User: The target is an EthD domain-containing protein from Cryptococcus, and its site spans strands, loops and parts of helices.

Target: MATAVTSVVKESTTPTKQFWTWIVLTRRKEDVSREEFAWHYHEIHPKLARRVPGLISYHQNLLCPTPGPESSIDSGFDACSEYTYVSEEAYAKATETEEWKELDRDSKEFIDMGHIVSFSVQSSVSWLPVPAQ

Starting 74-residue minibinder: MVIVVNSAEAAAKVVEVGERRGYTVEWEVVDEEEGYYAVFLEGDPDAEETLEEVYEAVPEEDIVAVFPWGWRLR

Computed backbone of the complex, before any changes:
Amino acid sequence: MATAVTSVVKESTTPTKQFWTWIVLTRRKEDVSREEFAWHYHEIHPKLARRVPGLISYHQNLLCPTPGPESSIDSGFDACSEYTYVSEEAYAKATETEEWKELDRDSKEFIDMGHIVSFSVQSSVSWLPVPAQ
Amino acid sequence: MVIVVNSAEAAAKVVEVGERRGYTVEWEVVDEEEGYYAVFLEGDPDAEETLEEVYEAVPEEDIVAVFPWGWRLR
């Protein structure tokens, strides 16, 4: 009885923090190969993202073909990126920094800036499972 | 990876774990009003063992979030 109540209370009192995440779908510039895009996306852009004050998570997703009978559906995009801050206010402050502006300028080197879809989301992060072993 | 905790004491424990396991460790106050600290662990991809040790050293209620792909800016 006490153990069950303690367990429920403990889980009930552990709040789930919501963060502010900007999710961005991008594609390579016309004159940039898929290989050049991937290299820049993984080797250059994250080094600049690391410098942005208040940015706590940069999650890079290169898009893969969806498995299926007709190979794949071409989404028209090459990457889905997630930039997470503690709040929208933190993001707004970050956009005023030279580090953010450098990151934004770097995007123009490999991303088709005319073909972007983005979302502002409230995001929650669950704990990663601890291996039972 | 980035581990967000709700106290300086919790942050210190995460820093100790990360340093012991060979990470480059940095931290930042990311919410002064709530007392949130982001601890950045940069290095070895063996995150599962590191997180297990963090969960053993830091009470679960002190851990606000874990971002496996978070990066510290330097």

Model: All structures and binding effects here are computed, not measured. Mutations are in the binder, and their contact partners are target residues. Each round is compared with the incumbent, the best design so far.

User: Helical E52 has no steady partner, and strand residue A65 rests on F19. Would E52N with A65K be preferred for engaging the target?

Model: No, the start is predicted to bind better and stays. No reliable pose emerges; lysine may suit the aromatic F19 poorly.

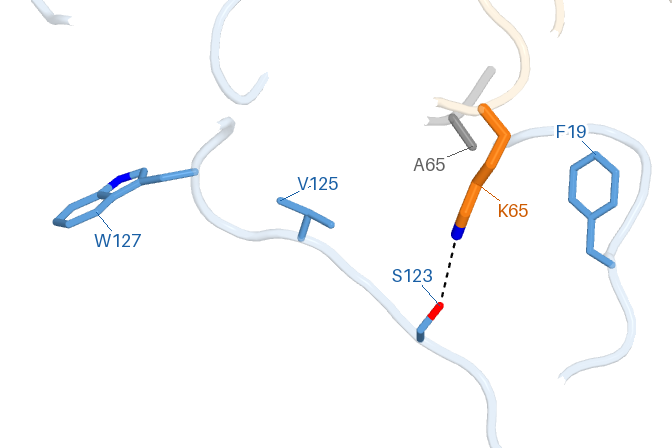
A65K near target F19 and V125, with the old side chain gray, the new orange and target residues blue. Each close-up shows one of several predicted models, with close polar atoms joined by dashes; the text follows the consensus of the predictions, so the two can differ.

User: V66 touches W127 and L128, and L73 touches R50. Suppose V66P and L73E were present: would a poorer binder be expected?

Model: No, about as good in the prediction, so neither is kept. The pose shifts: P66 meets V125 and W127, and E73's backbone hydrogen-bonds to R50, perhaps an even trade.

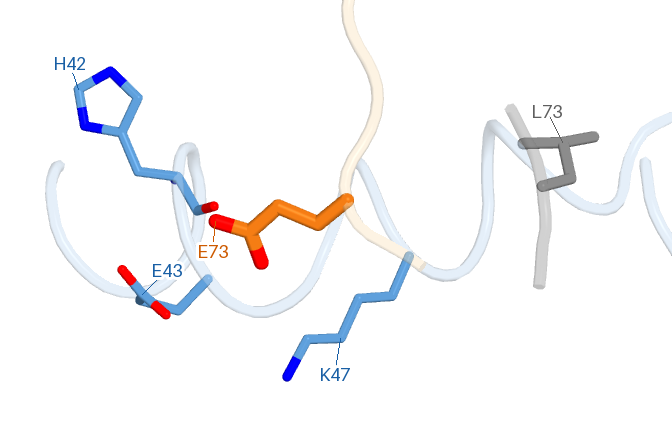
L73E near target H42, E43 and K47, with the old binder overlaid on the new pose.

User: V2 grazes I56, and L73 lies against R50. How do V2L and L73S alter the interaction?

Model: The predicted interaction is diminished, so both are dropped. The pose is uncertain; serine may be too short to pack against R50.

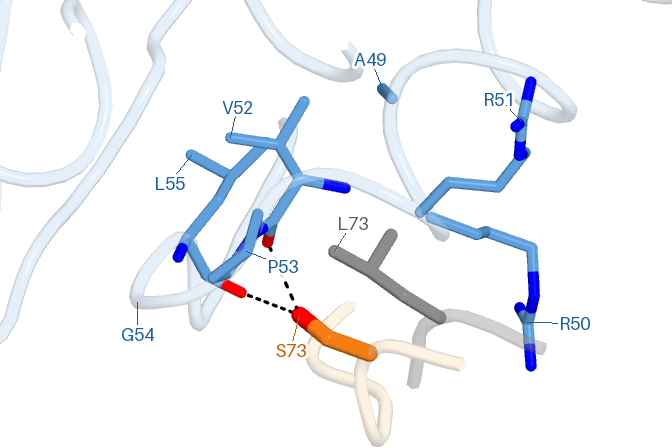
L73S near target R50.

User: Helical L51 contacts L128, and loop residue W71 contacts R50. Do L51W and W71P raise, lower or preserve modelled binding?

Model: They raise predicted binding and are carried forward. W51 lies against P129 and hydrogen-bonds to its backbone, which leucine's side chain cannot do. P71 meets R50, L55, I56 and S57, possibly stiffening its loop. Binder F40, Y55 and I63 also gain contacts. Either mutation could be responsible.

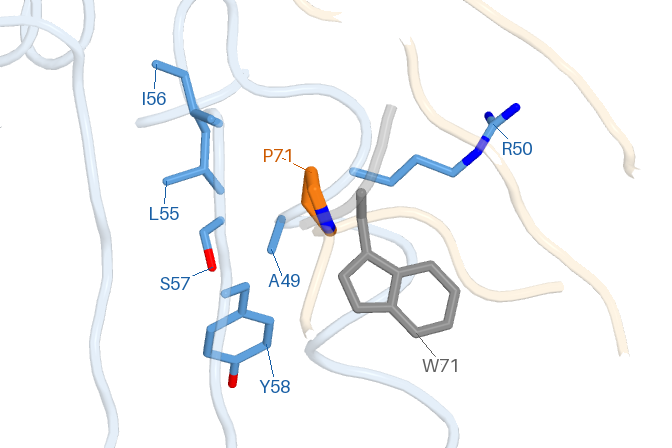
W71P near target R50, L55, I56 and S57.

User: Strand residue F40 covers I56, and W51 holds P129. Is the variant with F40I and W51R predicted to bind less well?

Model: Yes, it is predicted to bind more weakly, and the incumbent stands. The variant cannot be placed confidently; losing both rings probably sacrifices nonpolar packing.

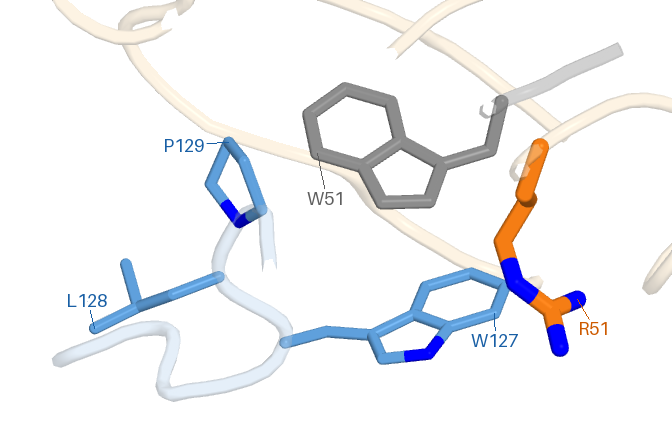
W51R near target L128 and P129.

User: A57 lacks a steady partner, G70 skims I56 through Y58, and W69 touches H59 while its backbone bonds to S57 and Y58. Predict the outcome of A57E, W69Y and G70S.

Model: Complex formation is predicted to be favoured, so all three are kept. Y69 retains those contacts and adds a hydrogen bond to H59, while binder V64 gains F19 and I63 loses L128. E57 and S70 make no steady contact, so tyrosine's hydroxyl is a plausible, unproven cause.

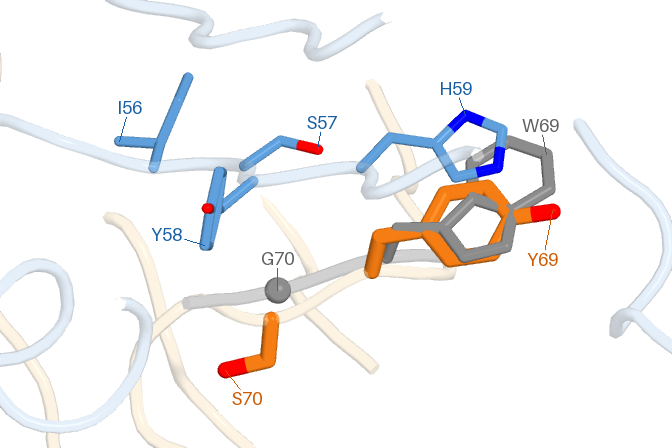
W69Y and G70S near target S57, Y58 and H59.

User: V30 contacts I56 and V86, Y69 engages S57 through H59, and P71 covers L55 through S57. Would V30T, Y69T and P71W be preferred?

Model: No, the incumbent is predicted to bind far better and remains. No dependable pose appears. Threonines may weaken packing, and tryptophan may undo the loop's shape.

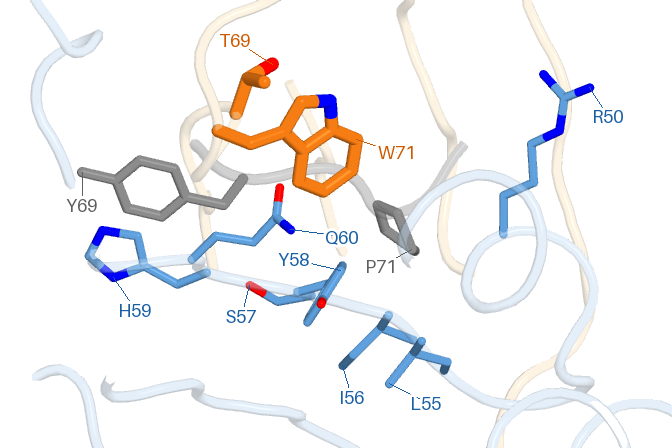
P71W and Y69T overlaid on the earlier pose, near target L55 through H59.

User: V2 brushes I56, while V30 sits against I56 and V86. Would V2L with V30I be expected to make a poorer binder?

Model: Yes, a far poorer one is predicted, and neither is kept. The pose is unresolved, but two larger strand side chains might crowd target I56.

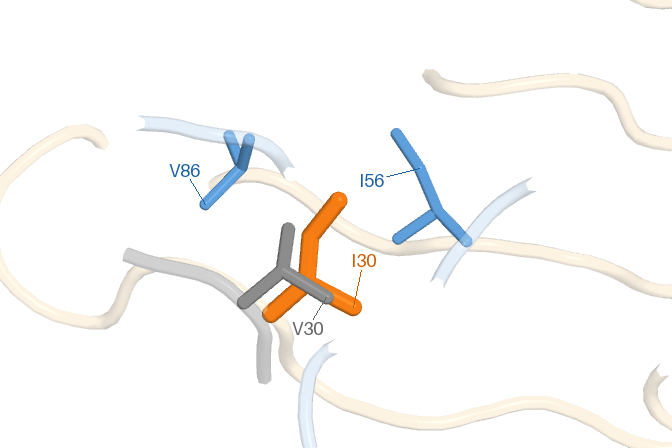
V30I near target I56 and V86.

User: G18, in the first helix, has no steady partner. State how G18L alters the interaction.

Model: The modelled interaction is enhanced, and G18L joins the incumbent. L18 makes no steady contact either, though binder I63 regains L128 and A65 reaches V125. Leucine favours helices more than glycine does, so it may steady the fold.

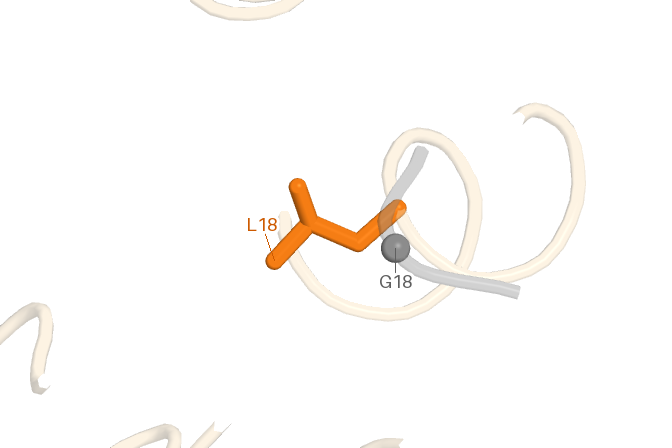
G18L, with no target residue close enough to draw.

User: F40 rests on I56, and loop residue E61 grazes T14. Do F40I and E61D raise, lower or preserve computed binding?

Model: They lower predicted binding sharply and are discarded. I40 loses I56, and D61 only brushes T13 and T14. Binder E28 loses its hydrogen bond to G54's backbone, although R72 gains bonds to the V52 and L55 backbones. Isoleucine probably lacks phenylalanine's reach.

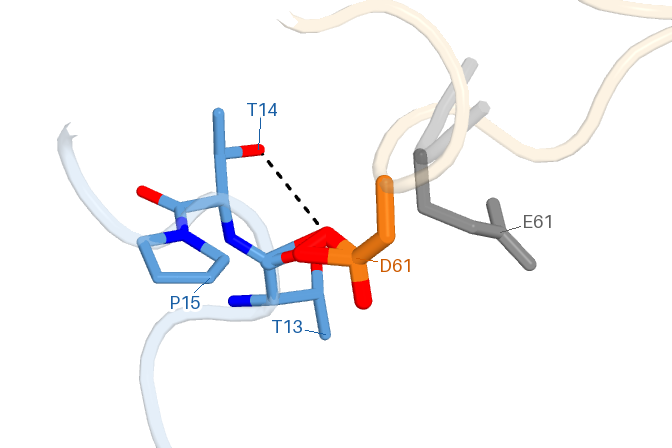
E61D near target T13, T14 and P15.

User: Neither strand residue Y37 nor helical A47 has a steady partner. Would the variant with Y37T and A47L be expected to bind less well?

Model: No, it is predicted to bind better, and both are carried forward. L47 reaches P129, plausibly extending the nonpolar patch. T37 makes no steady contact but could help indirectly.

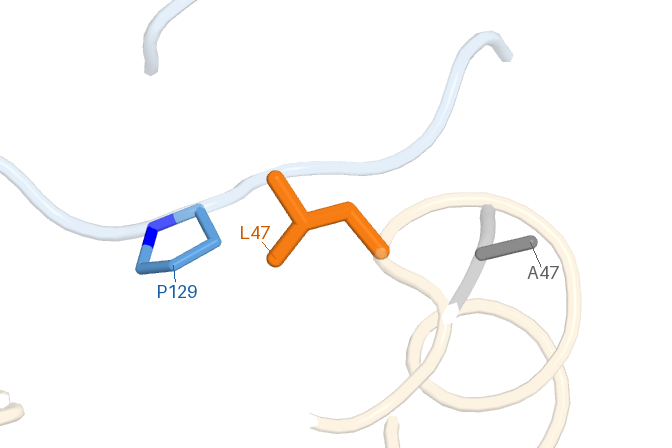
A47L near target P129, with the old binder overlaid on the new pose.

User: P71 covers L55 through S57, while R72 lies along R50 and bonds to its backbone. Predict the outcome of P71D with R72Q.

Model: Complex formation is predicted to be strongly disfavoured, so the incumbent stays. D71 has no steady partner, and Q72 merely skims P46, Y58 and Q60. Binder V30, I63 and V64 also lose contacts, suggesting that this loop helps seat the whole binder.

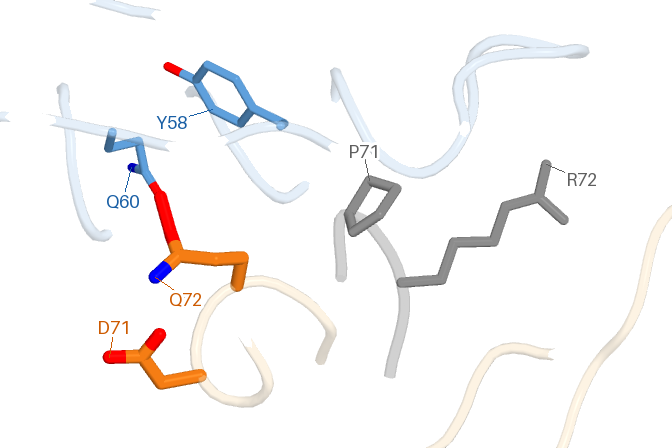
P71D and R72Q near target Y58 and Q60, with the old binder overlaid on the new pose.

User: E60 brushes K10 and V130, while P71 and R72 hold L55 through S57 and R50. Would E60Q, P71L and R72Y be preferred?

Model: No, the incumbent is expected to bind far better and is retained. Q60 and L71 make only glancing contacts, while Y72 meets R50 and I56 without the hydrogen bond. Binder Y69 loses its bond to S57, and I63 and V64 lose packing. Nonpolar bulk seemingly cannot replace the loop's geometry.

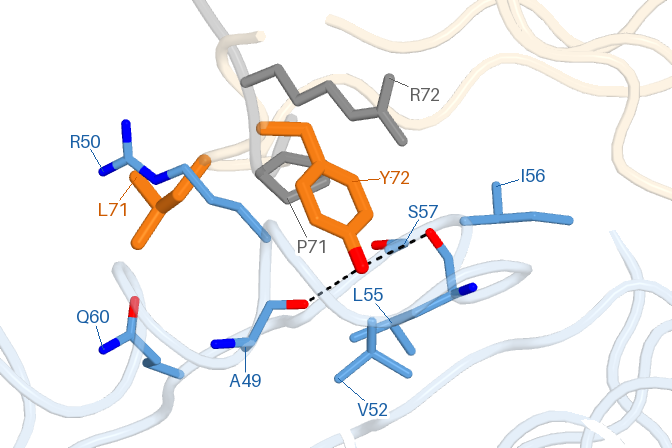
P71L and R72Y near target R50 and I56, with the old binder overlaid on the new pose.

User: Strand residue F67 nestles among F19, I56, S57, T84 and V125, and P71 meets L55 through S57. Suppose F67Y and P71I were present: would a poorer binder be expected?

Model: Yes, far poorer by prediction, so both are dropped. There is no trustworthy pose. Burying a hydroxyl in a largely nonpolar pocket could be costly, as could losing proline.

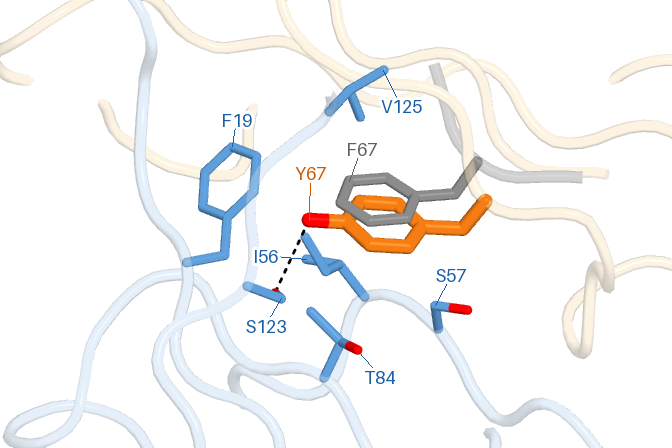
F67Y near target F19, I56, T84 and V125.

User: E60 skims K10 and V130, and Y69 hydrogen-bonds to S57, Y58 and H59. How do E60D and Y69Q alter the interaction?

Model: The computed interaction is greatly diminished, and neither is kept. D60 has no steady partner. Q69 keeps the backbone bonds and H59 packing but loses the H59 hydrogen bond. That loss may outweigh new contacts from binder V66 to L128 and R74 to P46.

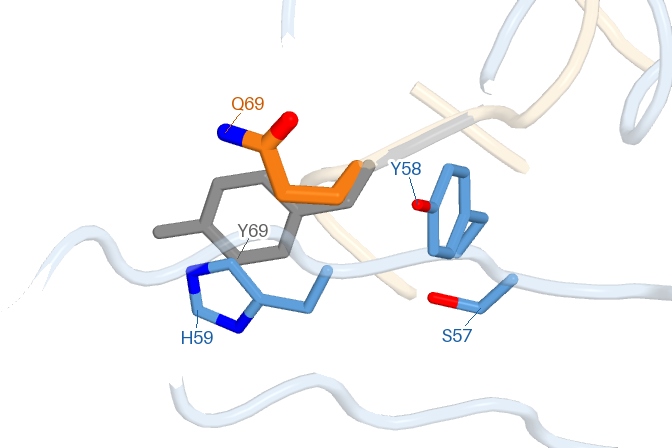
Y69Q near target S57, Y58 and H59.

User: V64 touches K17 and F19, Y69 engages S57 through H59, and P71 covers L55 through S57. Do V64Q, Y69M and P71V raise, lower or preserve modelled binding?

Model: They lower predicted binding greatly, and the incumbent holds. Q64 loses F19, M69 loses the Y58 and H59 hydrogen bonds, and binder R74 loses its bond to Q60. V71 touches R50, L55, S57 and Y58, but such packing apparently cannot compensate.

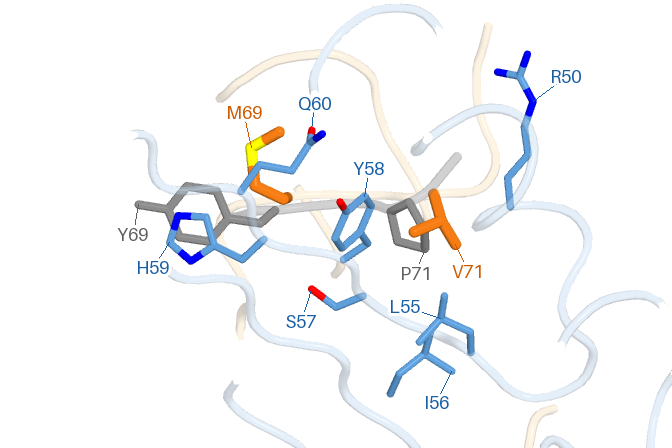
P71V and Y69M near target R50, S57, Y58 and H59.

User: Which design is best overall?

Model: The one carrying G18L, Y37T, A47L, L51W, A57E, W69Y, G70S and W71P, which is predicted to bind far better than the start.

Its sequence: MVIVVNSAEAAAKVVEVLERRGYTVEWEVVDEEEGYTAVFLEGDPDLEETWEEVYEEVPEEDIVAVFPYSPRLR

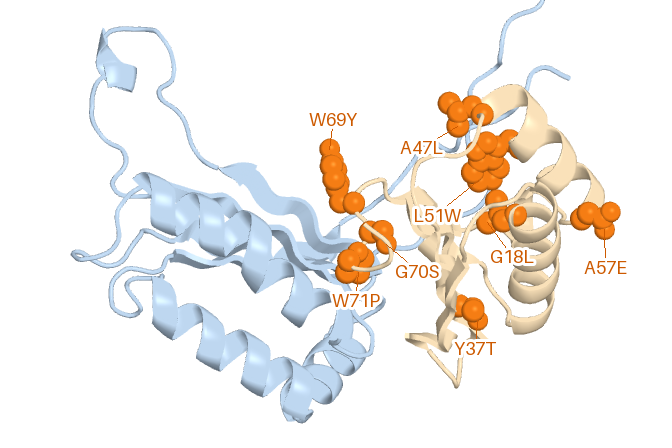
The final complex, with the target pale blue, the binder pale orange and changed side chains as orange spheres.

User: What does this target want from a binder?

Model: The predictions favour a closely fitted nonpolar centre, with binder V2, V30, F40 and F67 around target I56, and binder V64 and A65 against target F19. On the binder's second helix, they favour large nonpolar or aromatic residues, L47, W51 and Y55, at target P129 and P131. Away from the interface, leucine is preferred to glycine at binder position 18.

In the binder's terminal loop, they favour Y69 for bonding to target H59, a rigid P71 against target L55 through S57, and R72 for reaching target R50's backbone.

They argue against replacing those loop residues, enlarging both V2 and V30, shrinking F40, or adding polarity at binder positions 64, 65 and 67. Most mutations come in groups, so these individual preferences remain inferences.